# Shaping a minibinder against an oyster zinc-binding loop region

The target is the zinc-binding loop region of a homing endonuclease domain-containing protein from Crassostrea gigas.

Target sequence: MEDFFEQLRLRILEKSEIQGGPGGCFVWKGATTAHGYGVLRVRWPEEGPKFERVHRAILMAQMRLTRSQFPGGNLEVSHLCHKKLCVNAAHLVLETHEVNQERNHCKAQGFCCRAHHPHCILPCN

Starting binder sequence: SEEERMTANLLILAFEIALSLTLKGRAERAFKQVEAIAKIFHKKFTPEERRVVEEVKRILAQRKGGRLSPELREQAAERLRRVIELLRRR

Predicted complex (target, then binder):
Amino acid sequence: MEDFFEQLRLRILEKSEIQGGPGGCFVWKGATTAHGYGVLRVRWPEEGPKFERVHRAILMAQMRLTRSQFPGGNLEVSHLCHKKLCVNAAHLVLETHEVNQERNHCKAQGFCCRAHHPHCILPCN
Amino acid sequence: SEEERMTANLLILAFEIALSLTLKGRAERAFKQVEAIAKIFHKKFTPEERRVVEEVKRILAQRKGGRLSPELREQAAERLRRVIELLRRR
């Protein structure tokens, strides 16, 4: 019972593979949406079964927040590493859609602009 | 340094995954995880950590049909706990 979040976290990570690069990614190897995001079915204790984006689910598990407890509204979970399938919680941040869109500039340049906190996880030369 | 701390934390997480897979009897997946860790991070280990990682690889390599005997499973888990402890002591 109290291990629900740890079991969810392990379930996601066990279906993922570590990859190299700055900071190291864990790449989801399960089902994906048409837009390339990982998806899994989570049986929440009170909300029942829901399909979740895996990067949201791993962050919920890390923070030990259920679906109803997780911040909503204009906030979304962004990949600091710019890898859609990464489930390393250290590479994820909860932020506004606007800030997430601004990070696309860093992705296009291949370097962190240092204007966003936390910084994007991108290579340095 | 912060980079060294981040690396240690990543390695701890990765070995914890391998430990969980080992304890659940998923030795093939555990082996692939440890092999990937060793390949990607071989230069980041201390000599003792490297030796323990190679011991884990040898034990997991004795899997048959993706499974280990209970004895080998326990041996692998012990070594995985050891390398996690070494990383935490950094």

Every structure and effect described here is a computed prediction, plausible but untested by experiment.

## The middle of the binder's first helix

Can you tell me whether A14W affects binding? It seems to: predicted binding weakens, so the starting design remains the baseline. The substitution trades a methyl group in the first helix for a bulky indole ring. Neither design settles into a reliable position on the target, so there are no contacts to explain the loss.

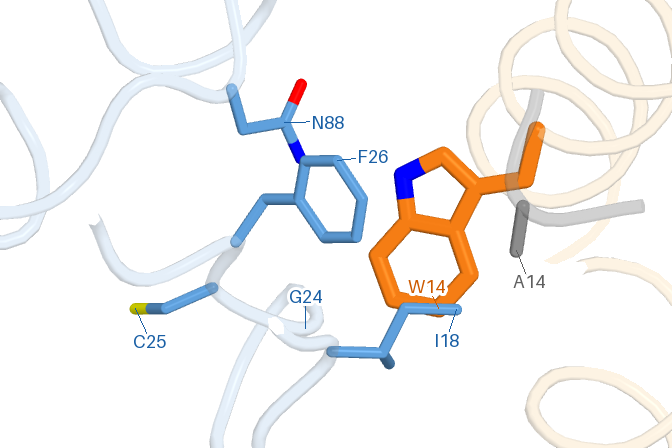
A14W, with the old side chain in gray, the new one in orange, and target residues including Ile18 and Phe26 in blue. In every panel, a dashed line is a polar contact in that particular model; the description keeps to bonds found in a majority of the models.

Does I17V do anything to binding at all? Yes, it is predicted to strengthen it, and this mutant becomes the baseline. The previously unplaced binder now docks, with its Val17 against Leu13 and Glu14 on a target helix. Valine keeps isoleucine's branched, nonpolar character with one carbon fewer, which may let the helices fit together more easily.

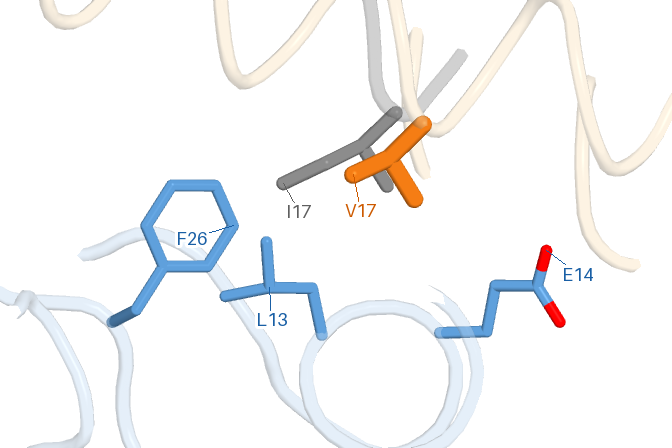
I17V beside target Leu13, Glu14 and Phe26.

Would S20M+L21K hurt how the binder sticks? Yes, it is predicted to hurt badly, and we keep the baseline. There, binder Ser20 touches target Leu10 and hydrogen-bonds to target Glu14, while binder Leu21 lies against that same glutamate. The mutant has no dependable placement. Methionine lacks serine's hydroxyl, and lysine puts a charge at a nonpolar position, so either could be responsible.

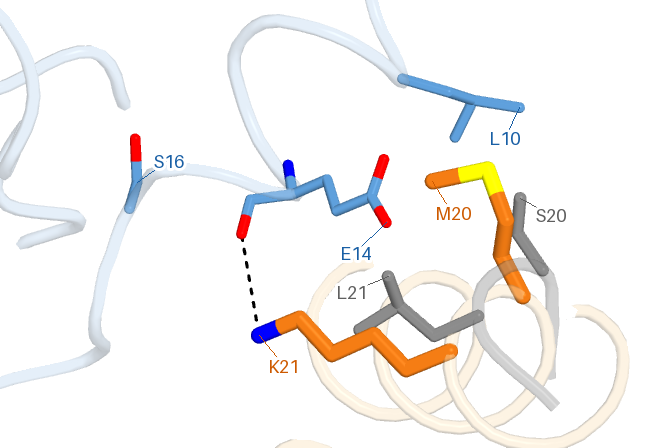
S20M+L21K with target Leu10, Glu14 and Ser16.

How does V17H+L21Y compare with the baseline in affinity? It falls far short in the prediction and is set aside. Binder Val17 and Leu21 had covered target Leu13 and Glu14 between them, but the mutant no longer docks convincingly. Larger, more polar rings may fit poorly between the helices, though we cannot separate their effects.

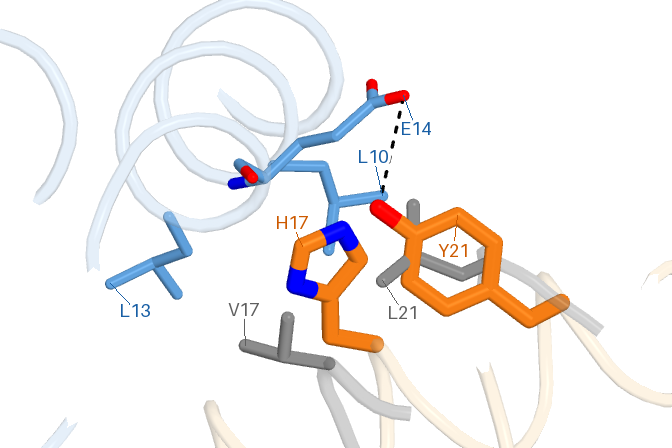
V17H+L21Y alongside target Leu10, Leu13 and Glu14.

## The target's strands and neighboring helix

What is I40T likely to do to binding? Likely diminish it, so the binder keeps Ile40. This second-helix residue rests on the target's strand at Ile18 and Gln19, and with threonine the whole binder's placement becomes uncertain. Perhaps the shorter side chain offers too little hydrocarbon to reach across and cover the strand.

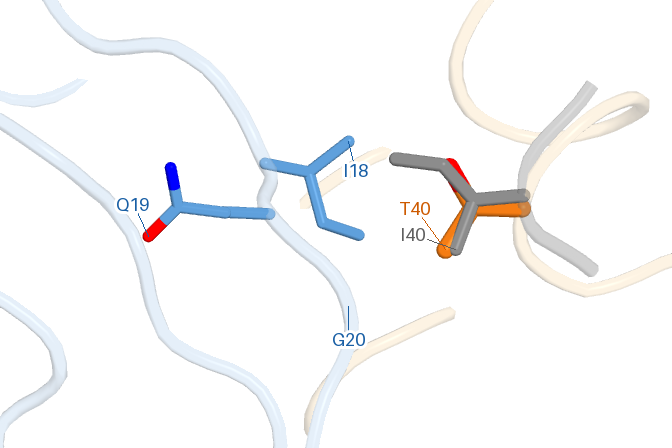
I40T near target Ile18, Gln19 and Gly20.

Is L21K on its own bad news for binding? Yes, modelled binding suffers greatly, and binder Leu21 stays. Its contact with target Glu14 gives way to an unsettled complex, so this substitution does damage without S20M. You might expect lysine to welcome a nearby glutamate, but proximity does not guarantee a salt bridge. Leucine probably suits the spot by lying along the glutamate's carbon stem.

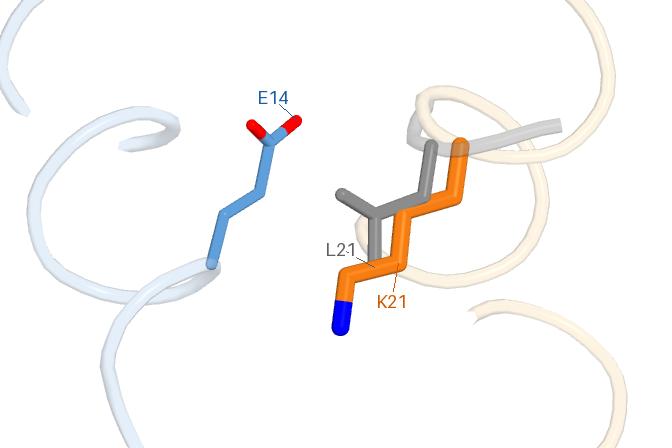
L21K next to target Glu14.

Can you tell me whether L13T+V56I affects binding? It seems to: predicted binding improves greatly, and both substitutions enter the baseline. Binder Leu13 had touched target Leu13 and Phe26, whereas the smaller Thr13 touches only Phe26, which may relieve crowding. Binder position 56, in the third helix, makes no lasting target contact as either valine or isoleucine. It could still matter through the fold, so the credit belongs to the pair.

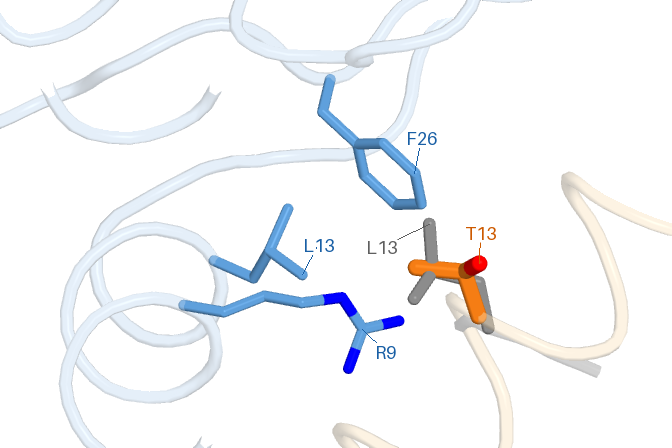
L13T with target Arg9, Leu13 and Phe26.

Does I40K do anything to binding? Not really: it is predicted to be about neutral, and the baseline keeps Ile40. Lysine meets target Ile18 and Gln19, just as isoleucine does. Its long carbon chain can plausibly stand in for a nonpolar side chain, which suggests that threonine's problem is one of reach.

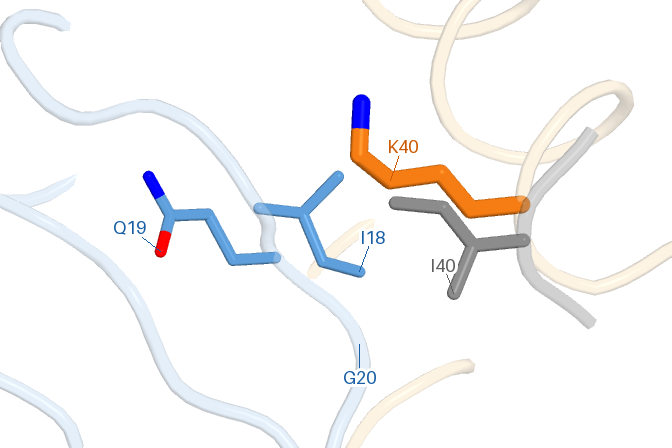
I40K beside target Ile18, Gln19 and Gly20.

Would L10M+A14S hurt the binder's hold? Yes, it is expected to, and neither substitution is kept. Binder Leu10 lies against target Ile18, Gly24 and Phe26, while Met10 exchanges the Ile18 contact for Gly23. Binder Ala14 sits on target Phe26, but Ser14 only grazes that ring and Ile18. Elsewhere, binder Met6 gains target Gly23, while binder Ile37 and Ile40 lose target Ile18 and Gln19, respectively. Together, the substitutions appear to loosen the second helix's fit against the strand.

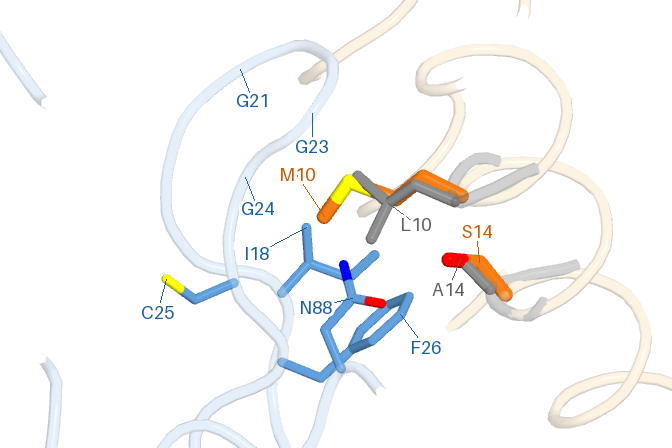
L10M+A14S among target residues including Ile18, Gly23, Gly24 and Phe26.

## Around the target's Glu14

How does V17A+L21D measure up to the baseline? Its predicted affinity is far lower, and we discard it. The contacts of binder Val17 and Leu21 with the target helix give way to no clear docking arrangement. Alanine may leave a gap at target Leu13, and aspartate may repel target Glu14, but neither effect is isolated.

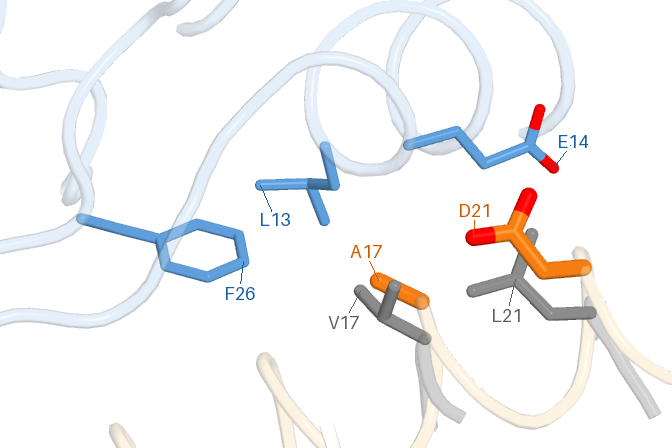
V17A+L21D with target Leu13, Glu14 and Phe26.

What is K24R likely to do? Likely weaken binding, so Lys24 remains in the binder's first helix. Both lysine and arginine form a salt bridge with target Glu14, so the contacts do not explain the difference. Preserving a charge pair does not necessarily make two residues interchangeable.

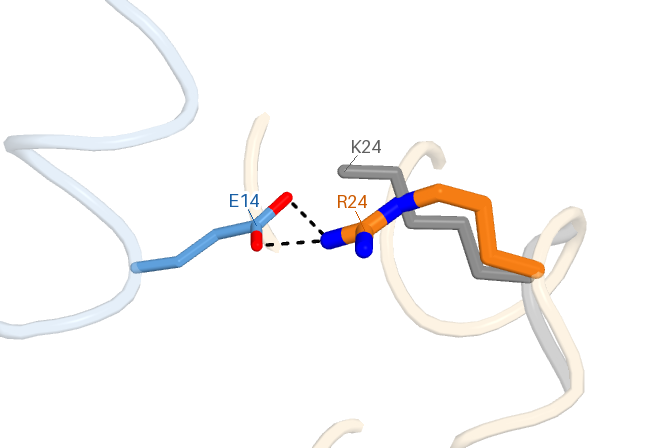
K24R beside target Glu14.

Is T13L+V17I bad news? Yes, computed binding drops sharply, and the baseline holds. Both binder positions return to their starting residues. Position 13 leaves target Phe26 for target Leu13, while position 17 keeps target Leu13 and Glu14 and adds Phe26. The combined bulk may spoil the fit, which would agree with the earlier gains from mutants with smaller residues here.

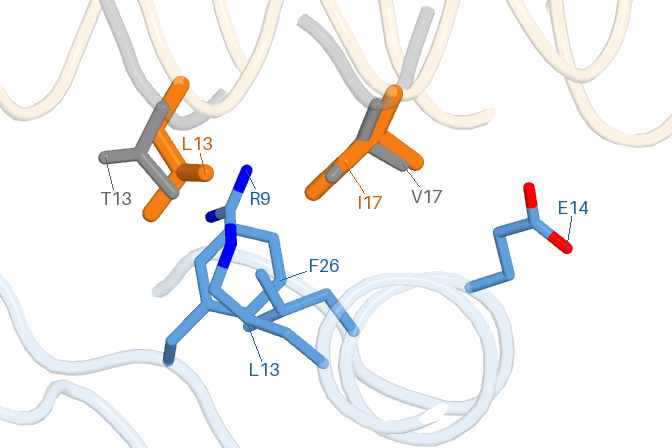
T13L+V17I near target Arg9, Leu13, Glu14 and Phe26.

Can you say whether L10Q+K24L affects binding? It appears to: predicted binding weakens greatly, and the pair is dropped. Binder Gln10 keeps leucine's contacts with target Gly24 and Phe26, loses Ile18, and hydrogen-bonds to the target backbone at Gln19 and Gly24. Binder Leu24 gives up lysine's salt bridge to target Glu14 and finds no stable partner.

Binder Arg26 and Arg29 now pair with that glutamate, but binder Val17 loses its contact with it and Ser20 its hydrogen bond. Binder Ile40 also leaves target Gln19. The new polar interactions apparently cannot make up for what the two substitutions disturb.

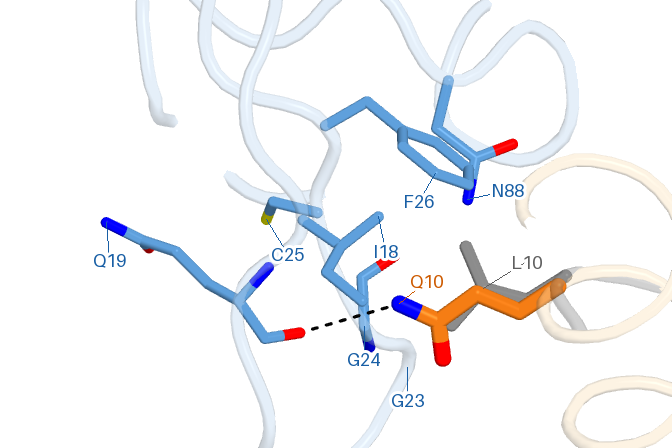
L10Q among target residues including Ile18, Gln19, Gly24 and Phe26.

## The target's Ile18 and Phe26 patch, and a binder loop

Does L10I+F41I change binding at all? Yes, it is predicted to weaken it severely, so the baseline stands. Binder Ile10 touches the same target residues as leucine does. In the second helix, however, Ile41 loses Phe41's contact with target Ile18, and binder Ile37 loses it too. The missing ring is a tempting explanation, although altered branching at position 10 could also contribute.

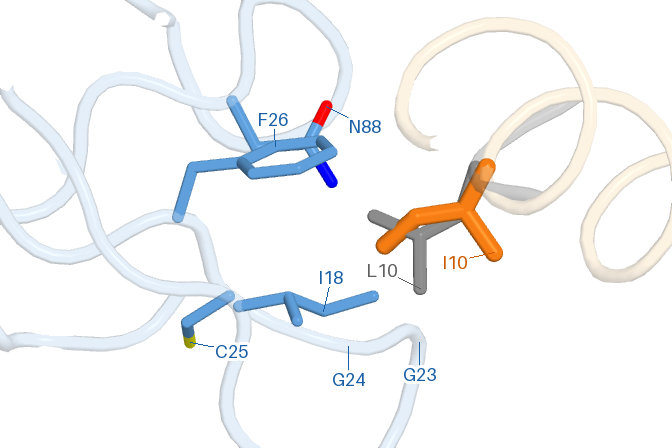
L10I with target residues including Ile18, Gly24 and Phe26.

Would F45M hurt how the binder sticks? No, it is actually predicted to help, and Met45 joins the baseline. This binder loop position has no persistent target contact before or after, so the contacts leave the gain unexplained. An effect on the binder's own packing is possible.

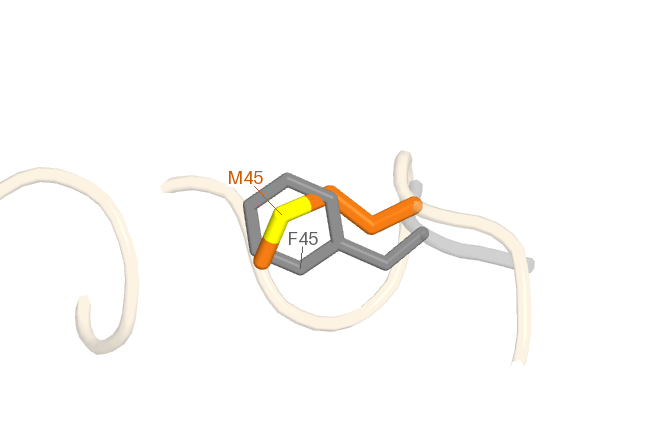
F45M, with no target residue near enough to be drawn.

How does L10F compare with the baseline in affinity? It is predicted to outperform it, and we carry it forward. Binder Phe10 retains leucine's contacts with target Ile18, Gly24 and Phe26 and extends to Gly23 and Cys25. Binder Ala36 also comes against target Ile18. Because glycines leave the backbone accessible, a broad, flat ring can probably cover this surface better than leucine can.

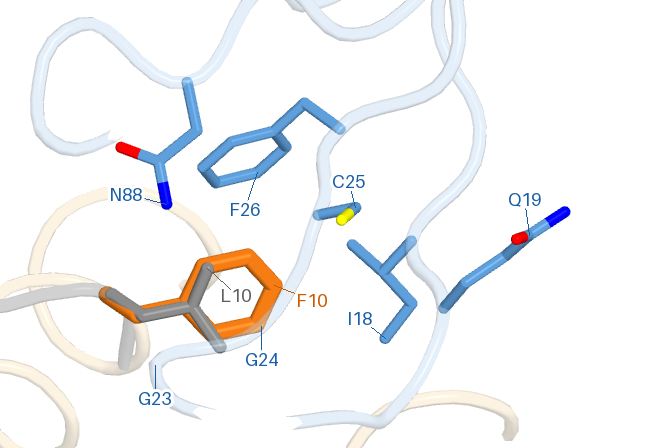
L10F among target residues including Ile18, Gly23, Gly24, Cys25 and Phe26.

## The whole interface

The best design overall carries L10F+L13T+I17V+F45M+V56I. It is predicted to bind far better than the starting design, with a well-defined interface.

Final binder sequence: SEEERMTANFLITAFEVALSLTLKGRAERAFKQVEAIAKIFHKKMTPEERRVVEEIKRILAQRKGGRLSPELREQAAERLRRVIELLRRR

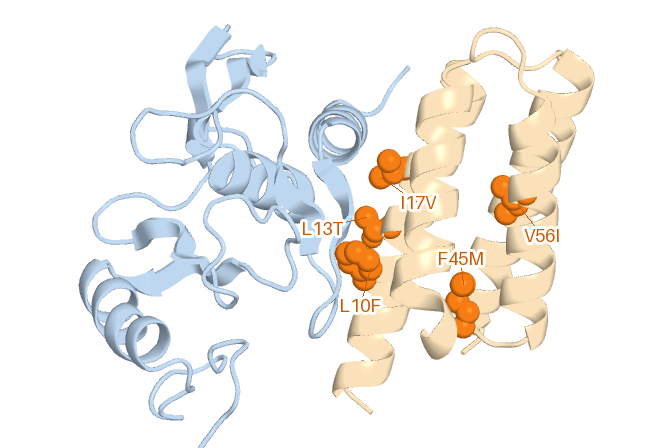
The final complex, with the target in pale blue, the binder in pale orange, and side chains that differ from the start as orange spheres.

So what does this target want? At its Ile18 and Phe26 patch, the predictions favor broad nonpolar cover: an aromatic ring at binder position 10, small Thr13 and Ala14 against target Phe26, and binder Ala36, Ile37, Ile40 and Phe41 around target Ile18. Position 40 seems to need reach, accepting lysine but not threonine.

Along the target's helix, they favor a compact valine at binder position 17 and leucine at 21. Binder Ser20 and Lys24 supply a hydrogen bond and a salt bridge to target Glu14. Nearby, binder Glu16 pairs with target Arg9, and binder Arg29 hydrogen-bonds to the target backbone at Glu14 and Ser16.

The predictions argue against a charge at binder position 21, tryptophan at 14 and replacing Lys24. Less directly, the paired substitutions warn against added bulk at 13 and 17, and against changes that draw the second helix away from target Ile18.